Researcher: One arginine stands out on this target, a positive charge on a strand with phenylalanines close by. The target is a DUF1905 domain-containing protein from Chloroflexota, and the sequence may be only one domain of it. Here are the sequences.

Target: MSEPDNKVFDATVQKEGSFTFVAIPFSPREAWGAKPRYPVTGTINDIAVRGTLGALGKDYFLRLAAAWLRDSGIKPGEKVIVKLSLAEPRLSSSNQE

Starting VH and VL: VH: EVQLVQSGAEVKKPGESLKISCKGSGYDFDFAYMHWVRQAPGQRLEWMGSIDTDTGEPAYNQKFKDRFVFSLDTSVSTAYLQISSLKAEDTAVYYCARGLVSAIEYWGQGTTVTVSS VL: DIQMTQSPSSVSASVGDRVTITCSASQGNTNKLNWYQQKPGKAPKLLIYHASKLMSGVPSRFSGSGSGTDFTLTISSLQPEDFATYYCQYSEGDILTFGGGTKLEIK

The two are predicted to dock like this:
Amino acid sequence: MSEPDNKVFDATVQKEGSFTFVAIPFSPREAWGAKPRYPVTGTINDIAVRGTLGALGKDYFLRLAAAWLRDSGIKPGEKVIVKLSLAEPRLSSSNQE
Amino acid sequence: EVQLVQSGAEVKKPGESLKISCKGSGYDFDFAYMHWVRQAPGQRLEWMGSIDTDTGEPAYNQKFKDRFVFSLDTSVSTAYLQISSLKAEDTAVYYCARGLVSAIEYWGQGTTVTVSS
Amino acid sequence: DIQMTQSPSSVSASVGDRVTITCSASQGNTNKLNWYQQKPGKAPKLLIYHASKLMSGVPSRFSGSGSGTDFTLTISSLQPEDFATYYCQYSEGDILTFGGGTKLEIK
């Protein structure tokens, strides 16, 4: 059986200072191959989200922008359902064909 | 590859002002903190504060709330430290550094500032 | 508010020695304590984050432990390239606090 590119997991929204995020409970390198960056798209509690995974050592996370948090109403400490897949990498303007 | 490149060394007199630049590359500039860290000759590291590159909000160590201003120009992926009314005690190496989730993993090369009469 | 006490302020050791450096926070209940290595004329380098996790490329002779307020960096067998100044750094909210540093010198 082939596995879909989507990853679904439960997470608690974490906050450190002004940095609000969800931790990624799997290795993006193992799931999607070794890449310099991991742009992602998907949902948190069915609310559309996108971004690029941040990395610290072997730990990955998705930062939630302040505007997105205000629009979604999701708060730090809340348990959420996250669904993510790789997004297409952004192309240079000269090669956007 | 993440790089932080700072502007060159400065020699100043007391009372003058300066602005240090820190250009980031190899990452999404607006998804991190930019920290400023000072180290006087032979002394320990001092955290001066940070600026959130998503919101533009600075957070200052209380010691550095006066005369020190953090700012950004996200269009060129650059953070700035402005120091006004320079004093001899401002002589130090100033580092910009990118931090994620409480840790500082990438550092600029440092900008040496000498304030003397 | 948070003060970091880093000990010792200096240590003289030989290649092959085991070295232990400690940091204590005046308060806190988190593992957001990081360790940096700084060589003369260079920017600091992050070695260990969140008390015990090694950054990529950091040799396994480096280890970190602790939680809450008391933290330890251990180098199990010193190598010539390990002689440097080491700093701990504690994080609470948006506020970071560095320890006073430990200068590790060749005996």
């Amino acid at each position: 059986m082939s596995e879909p590119d989507n990853k679904v997991f439960d997470a608690t929204v974490q906050k450190e200072g002004s940095f609000t995020f969800v931790a990624i409970p799997f290795s993006p390198r193992e799931a999607w191959g070794a890449k310099p960056r991991y742009p992602v798209t998907g949902t948190i509690n069915d609310i559309a989200v996108r971004g690029t995974l941040g990395a610290l050592g072997k730990d990955y996370f998705l930062r939630l922008a302040a505007a997105w948090l205000r629009d979604s109403g999701i708060k730090p400490g809340e348990k959420v359902i996250v669904k993510l897949s790789l997004a297409e990498p952004r192309l240079s303007s000269s090669n956007q064909e | 590859e993440v790089q932080l490149v700072q502007s060159g060394a400065e020699v100043k007199k007391p009372g003058e002002s300066l602005k240090i630049s820190c250009k980031g590359s190899g990452y999404d500039f607006d998804f991190a903190y930019m920290h400023w860290v000072r180290q006087a000759p032979g002394q320990r590291l001092e955290w001066m504060g940070s600026i959130d590159t998503d919101t533009g909000e600075p957070a200052y160590n209380q010691k550095f709330k006066d005369r020190f201003v953090f700012s950004l120009d996200t269009s060129v992926s650059t953070a700035y430290l402005q120091i006004s009314s320079l004093k001899a005690e401002d002589t130090a190496v100033y580092y910009c550094a990118r931090g994620l989730v409480s840790a500082i993993e990438y550092w600029g090369q440092g900008t040496t500032v000498t304030v003397s009469s | 508010d948070i003060q970091m006490t880093q000990s010792p302020s200096s240590v003289s050791a030989s290649v092959g020695d085991r070295v232990t450096i400690t940091c204590s926070a005046s308060q806190g209940n988190t593992n957001k304590l990081n360790w940096y290595q700084q060589k003369p004329g260079k920017a600091p380098k992050l070695l260990i984050y969140h008390a015990s996790k090694l950054m990529s490329g950091v040799p396994s002779r480096f280890s970190g432990s602790g939680s809450g307020t008391d933290f330890t960096l251990t180098i199990s067998s010193l190598q010539p390239e390990d002689f440097a100044t080491y700093y701990c750094q504690y994080s609470e909210g948006d506020i970071l606090t560095f320890g006073g540093g430990t200068k590790l010198e060749i005996k």

Which residue is the arginine, and what meets it at the start?

Modeller: It is the target's R63. In the starting pose, VH D52 forms a salt bridge with it and VH D54 packs against it. Nearby, VH Y33, L100 and V101 cover the target's F19, and VH A103 and E105 rest on its L56. On the other chain, VL K32 pairs with the target's E16, while VL Y49 and K53 reach D59. Numbering runs sequentially along each chain. The poses and every rise or fall in binding discussed here are computer predictions that no experiment has confirmed.

Researcher: The first variant makes three VH substitutions in the starting design: F31G in CDR-H1, plus V101P and E105Q in CDR-H3. What is expected?

Modeller: F31G+V101P+E105Q is expected to enhance affinity, so it becomes the reference. F31 made only marginal contact with the target, and so does G31. V101 packed on E16, F19, F21 and F61, whereas P101 keeps only F19. E105 packed on L56; Q105 does too, and adds an H-bond to the backbone of A55. Elsewhere, VH L100 gains packing on L56 and S102 an H-bond to E16, while Y33 loses one to the backbone of F19. The new polar contacts may outweigh the lost packing, but the three changes came together, so none can be credited alone.

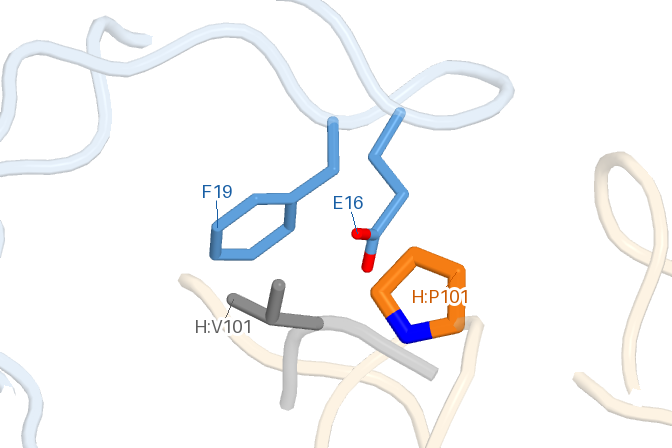
VH V101P, with the old side chain in gray, the new one in orange and the target's E16 and F19 in blue. Throughout, dashed lines are the polar contacts of just the one model drawn; the text goes by what most predictions agree on, which may be fewer bonds.

Researcher: Next, VL Y49H, a framework position. It swaps a large phenol for a smaller imidazole ring.

Modeller: Predicted affinity falls with Y49H, and the reference stays. Y49 H-bonds to the backbone of L56, packs on L56 and G57, and H-bonds to D59. H49 keeps the two contacts with L56 but loses G57 and D59. The salt bridge between VL K32 and the target's E16 also disappears. The smaller ring probably covers less of this patch.

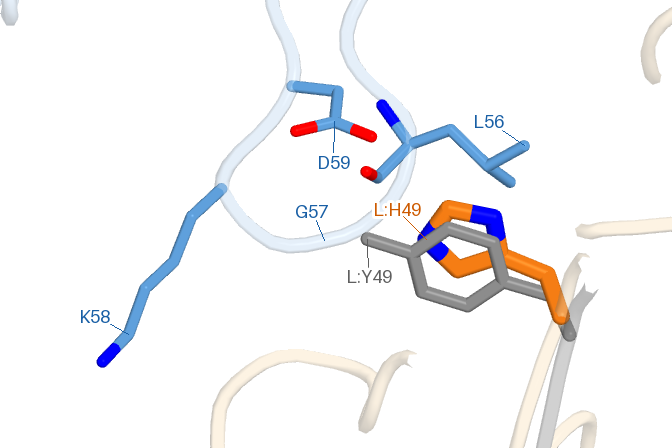
VL Y49H beside the target's L56, G57, K58 and D59.

Researcher: And VL Y49N at the same position, which removes the ring but keeps a polar group?

Modeller: The modelled interaction gets much weaker with Y49N, so it is not carried forward. The model cannot place N49 with confidence, which leaves none of tyrosine's contacts with L56, G57 and D59 dependable. A short polar side chain likely cannot replace an aromatic one that both packs and H-bonds.

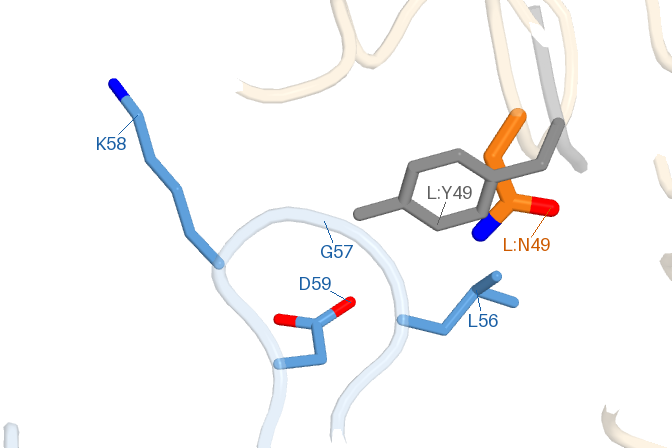
VL Y49N beside the target's L56, G57, K58 and D59.

Researcher: Now a triple variant on the same reference: VH E57K in CDR-H2, VH Q105E in CDR-H3 and VL K32I in CDR-L1.

Modeller: E57K+Q105E+K32I is expected to reduce affinity by a large margin, and the reference stands. Position 57 has no steady target contact before or after. Q105 loses its H-bond to the backbone of A55, though E105 still packs on L56. K32 gives up its salt bridge with E16, and I32 makes only marginal contact there. A new salt bridge between VH D54 and R63 does not rescue the variant. Losing a positive charge opposite E16 plausibly hurts, but the damage cannot be divided among the three.

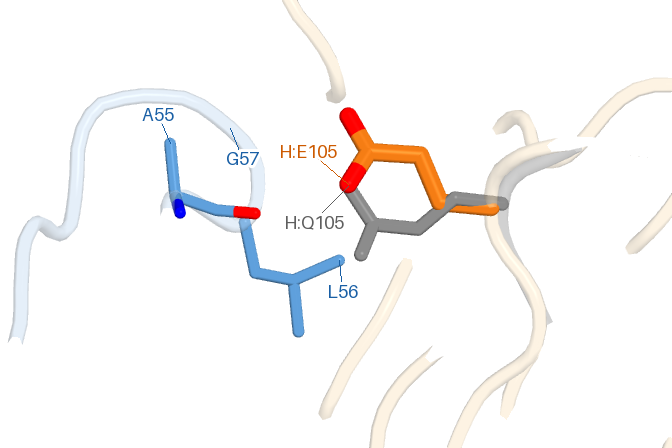
VH Q105E beside the target's A55, L56 and G57.

Researcher: What about VH A103V alone, a slightly larger apolar side chain in CDR-H3?

Modeller: Predicted affinity rises with A103V, which joins the reference. Alanine and valine both pack on L56, and valine probably offers that leucine more apolar surface. In the new pose, VH D54 also forms a salt bridge with R63, and the backbone of VH S102 H-bonds to E16.

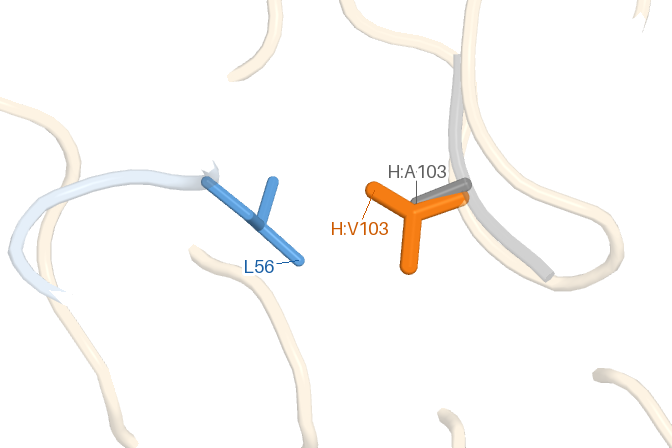
VH A103V against the target's L56.

Researcher: From that reference, another VH triple: G31S in CDR-H1, D54A in CDR-H2 and P101R in CDR-H3.

Modeller: With G31S+D54A+P101R the modelled interaction becomes far weaker, so none of it is kept. G31 had only slight contact with F19 and R63. D54 had packed on R63 and A65, formed a salt bridge with R63 and H-bonded to the backbone of A66. P101 had packed on E16 and F19. None of the three replacements is placed confidently. Alanine cannot supply the negative charge that faced R63, a likely part of the loss, but this variant does not isolate it.

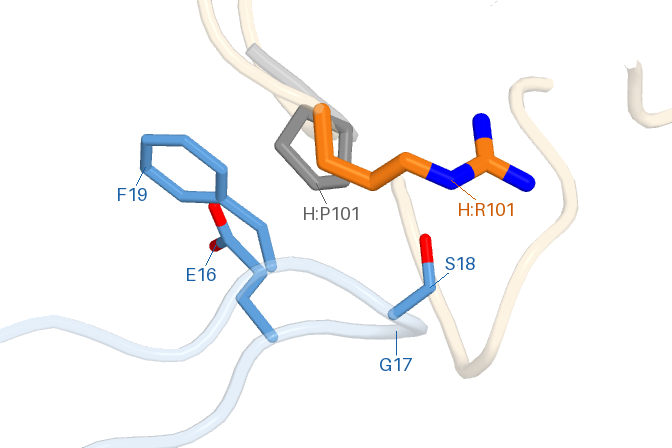
VH P101R near the target's E16, G17, S18 and F19.

Researcher: Then VH Q105A, which cuts the CDR-H3 glutamine back to a methyl group.

Modeller: Q105A is expected to reduce affinity sharply, and the reference is unchanged. Q105 H-bonds to the backbone of A55 and packs on L56. A105 has no polar group to make that H-bond and only grazes L56. As the sole substitution, it ties this loss to the glutamine side chain.

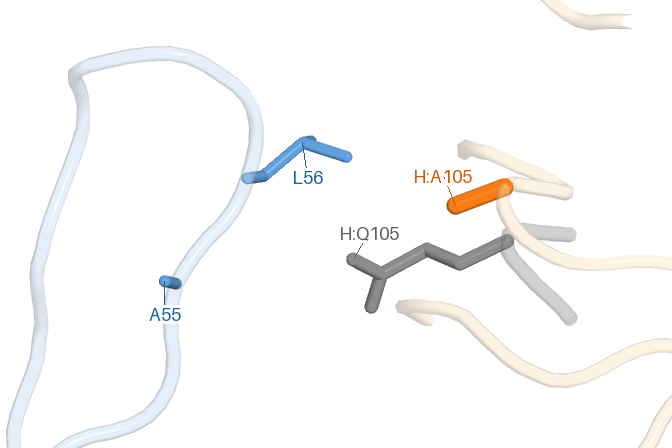
VH Q105A beside the target's A55 and L56.

Researcher: VH L100W, also in CDR-H3, puts a much bulkier aromatic near the target's phenylalanines.

Modeller: Predicted affinity drops with L100W, so leucine remains. L100 packs on F19, L56 and F61. W100 touches all three and adds E16 and F21. The contacts therefore don't explain the result; tryptophan's bulk may carry a cost that a contact list doesn't show.

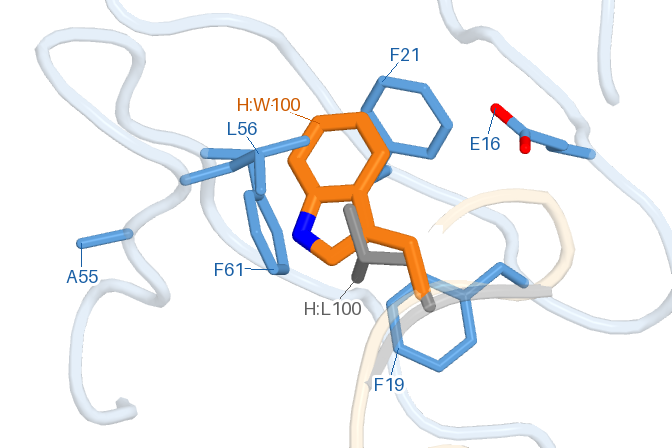
VH L100W among the target's E16, F19, F21, A55, L56 and F61.

Researcher: Back to position 105, with VH Q105R: long, polar and positively charged.

Modeller: Q105R weakens the modelled interaction, and the reference holds. The H-bond to the backbone of A55 is gone, and R105 has little contact with L56. VH L100 loses its packing on L56 as well. Length and polarity alone do not seem to replace glutamine's neutral amide.

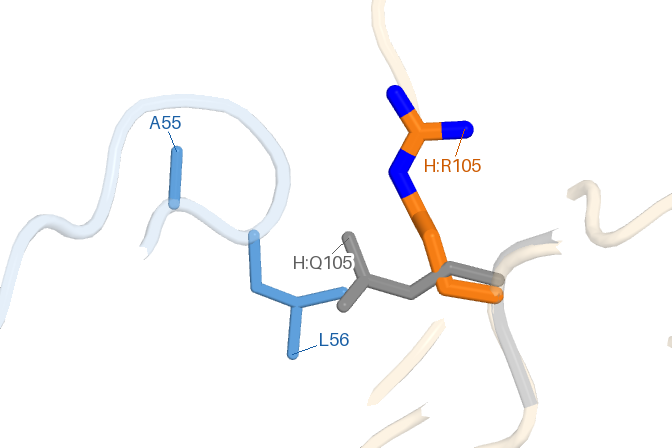
VH Q105R beside the target's A55 and L56.

Researcher: VH A32W in CDR-H1 goes from a very small side chain to the largest.

Modeller: A32W is expected to enhance affinity, and W32 enters the reference. A32 had only slight contact with F19 and R63. W32 packs on G54 and F61, and the large aromatic surface against F61 is a likely source of the gain.

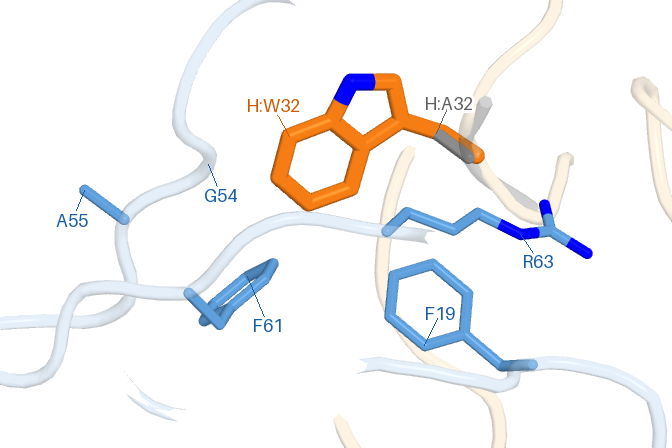
VH A32W near the target's F19, G54, A55, F61 and R63.

Researcher: With W32 in place, consider VH D52F in CDR-H2, an acid replaced by an aromatic.

Modeller: Predicted affinity declines with D52F, so D52 stays. It H-bonds to S18 and forms a salt bridge with R63; F52 packs on S18 and F19 instead. The D28 salt bridge with R37, the H-bond from G31's backbone to R63 and the Y33 H-bond to S18 are also lost. In return, D30's backbone H-bonds to R63 and W32 packs on it. Apolar packing probably cannot make up for the missing negative charge.

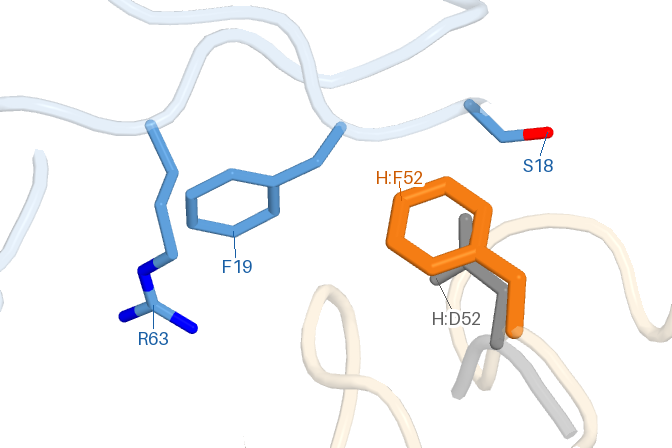
VH D52F near the target's S18, F19 and R63.

Researcher: VH L100P revisits the CDR-H3 leucine with a smaller, rigid residue.

Modeller: L100P leaves predicted affinity about level, and the reference keeps its leucine. P100 still packs on F19 but loses L56 and F61. The contacts alone would suggest a weaker variant, so they don't account for the tie.

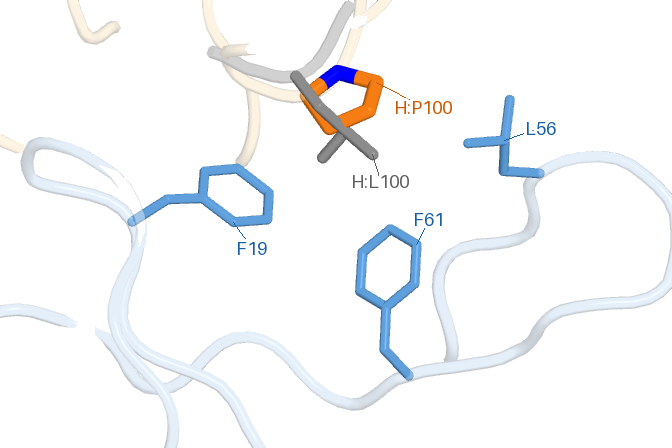
VH L100P near the target's F19, L56 and F61.

Researcher: And VH G31Q, giving the CDR-H1 glycine a long polar side chain?

Modeller: G31Q makes essentially no difference to the modelled interaction, and G31 stays. In both cases the residue's backbone H-bonds to R63. That contact doesn't depend on the side chain, which fits the flat result.

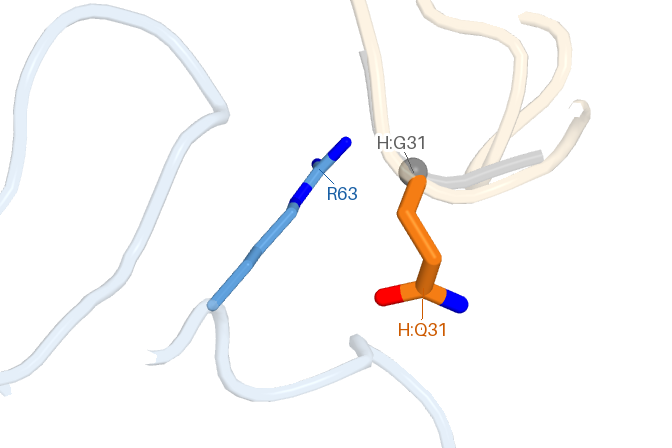
VH G31Q beside the target's R63.

Researcher: VH D54R reverses the charge at a CDR-H2 position.

Modeller: D54R is expected to reduce affinity severely, so the aspartate remains. D54 packs on R63 and A65, pairs with R63 and H-bonds to the backbone of A66. R54 still packs on R63 but brings a like charge close to it, so repulsion is a probable cause. VH D28 loses its H-bond to T52; new packing by VH P101 on G17 and VL Y49 on D59 doesn't compensate.

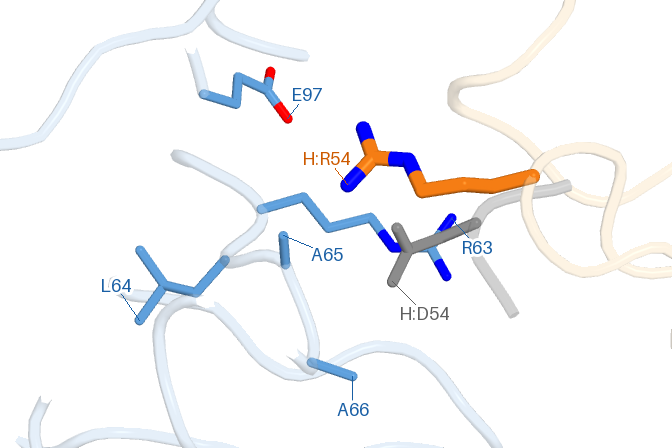
VH D54R near the target's R63, L64, A65, A66 and E97.

Researcher: Last, VH V103W, with a far larger side chain over the target's L56.

Modeller: Predicted affinity falls steeply with V103W, and valine stays. Both residues pack on L56, so the listed contacts don't explain the drop. Tryptophan may simply be too large for the space.

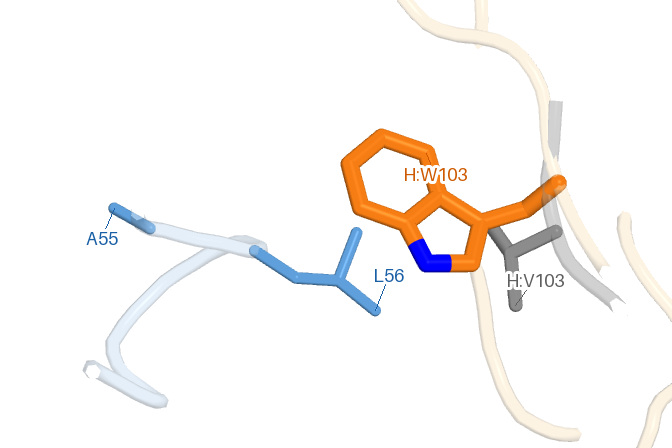
VH V103W beside the target's A55 and L56.

Researcher: So where does the design end up?

Modeller: The best design is the reference with W32. It carries F31G, A32W, V101P, A103V and E105Q in VH, with VL unchanged, and its predicted affinity is far above the start's.

Final VH and VL: VH: EVQLVQSGAEVKKPGESLKISCKGSGYDFDGWYMHWVRQAPGQRLEWMGSIDTDTGEPAYNQKFKDRFVFSLDTSVSTAYLQISSLKAEDTAVYYCARGLPSVIQYWGQGTTVTVSS VL: DIQMTQSPSSVSASVGDRVTITCSASQGNTNKLNWYQQKPGKAPKLLIYHASKLMSGVPSRFSGSGSGTDFTLTISSLQPEDFATYYCQYSEGDILTFGGGTKLEIK

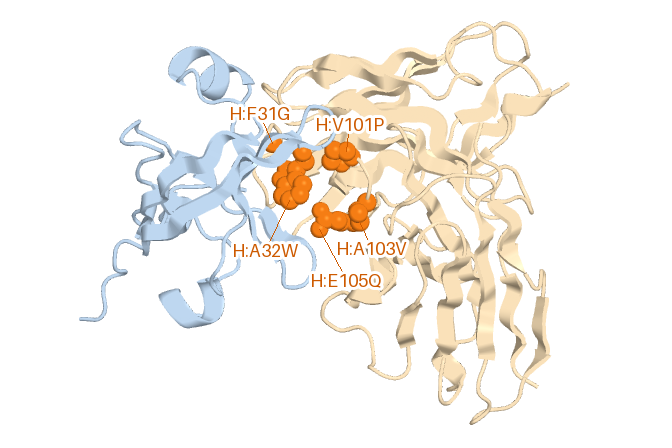
The whole final complex, with the target in pale blue, the binder in pale orange and the side chains that differ from the start as orange spheres.

Researcher: What does this target want from a binder?

Modeller: The predictions favor negative charge facing R63. VH D52 and D54 both pair with it, and replacing D52 with phenylalanine or D54 with arginine is costly. Beside them, a broad aromatic at VH 32 suits F61 and G54, while VH 31 tolerates glycine or glutamine because its backbone makes the contact.

Over L56, VH 103 favors a mid-sized apolar residue: valine is preferred to both alanine and tryptophan. VH 105 favors glutamine, which reaches the backbone of A55; alanine and arginine lose that H-bond, and glutamate did no better in mixed variants. At VH 100, leucine and proline are level, and tryptophan is worse despite touching more.

On the light chain, VL Y49 needs a ring that can both pack and H-bond, with tyrosine ahead of histidine and asparagine far behind. A positive charge at VL 32 makes sense opposite E16, but its loss was only seen alongside other changes. The same doubt covers proline at VH 101. What to avoid is positive charge near R63, excess bulk over L56, and the assumption that more contacts mean higher predicted affinity.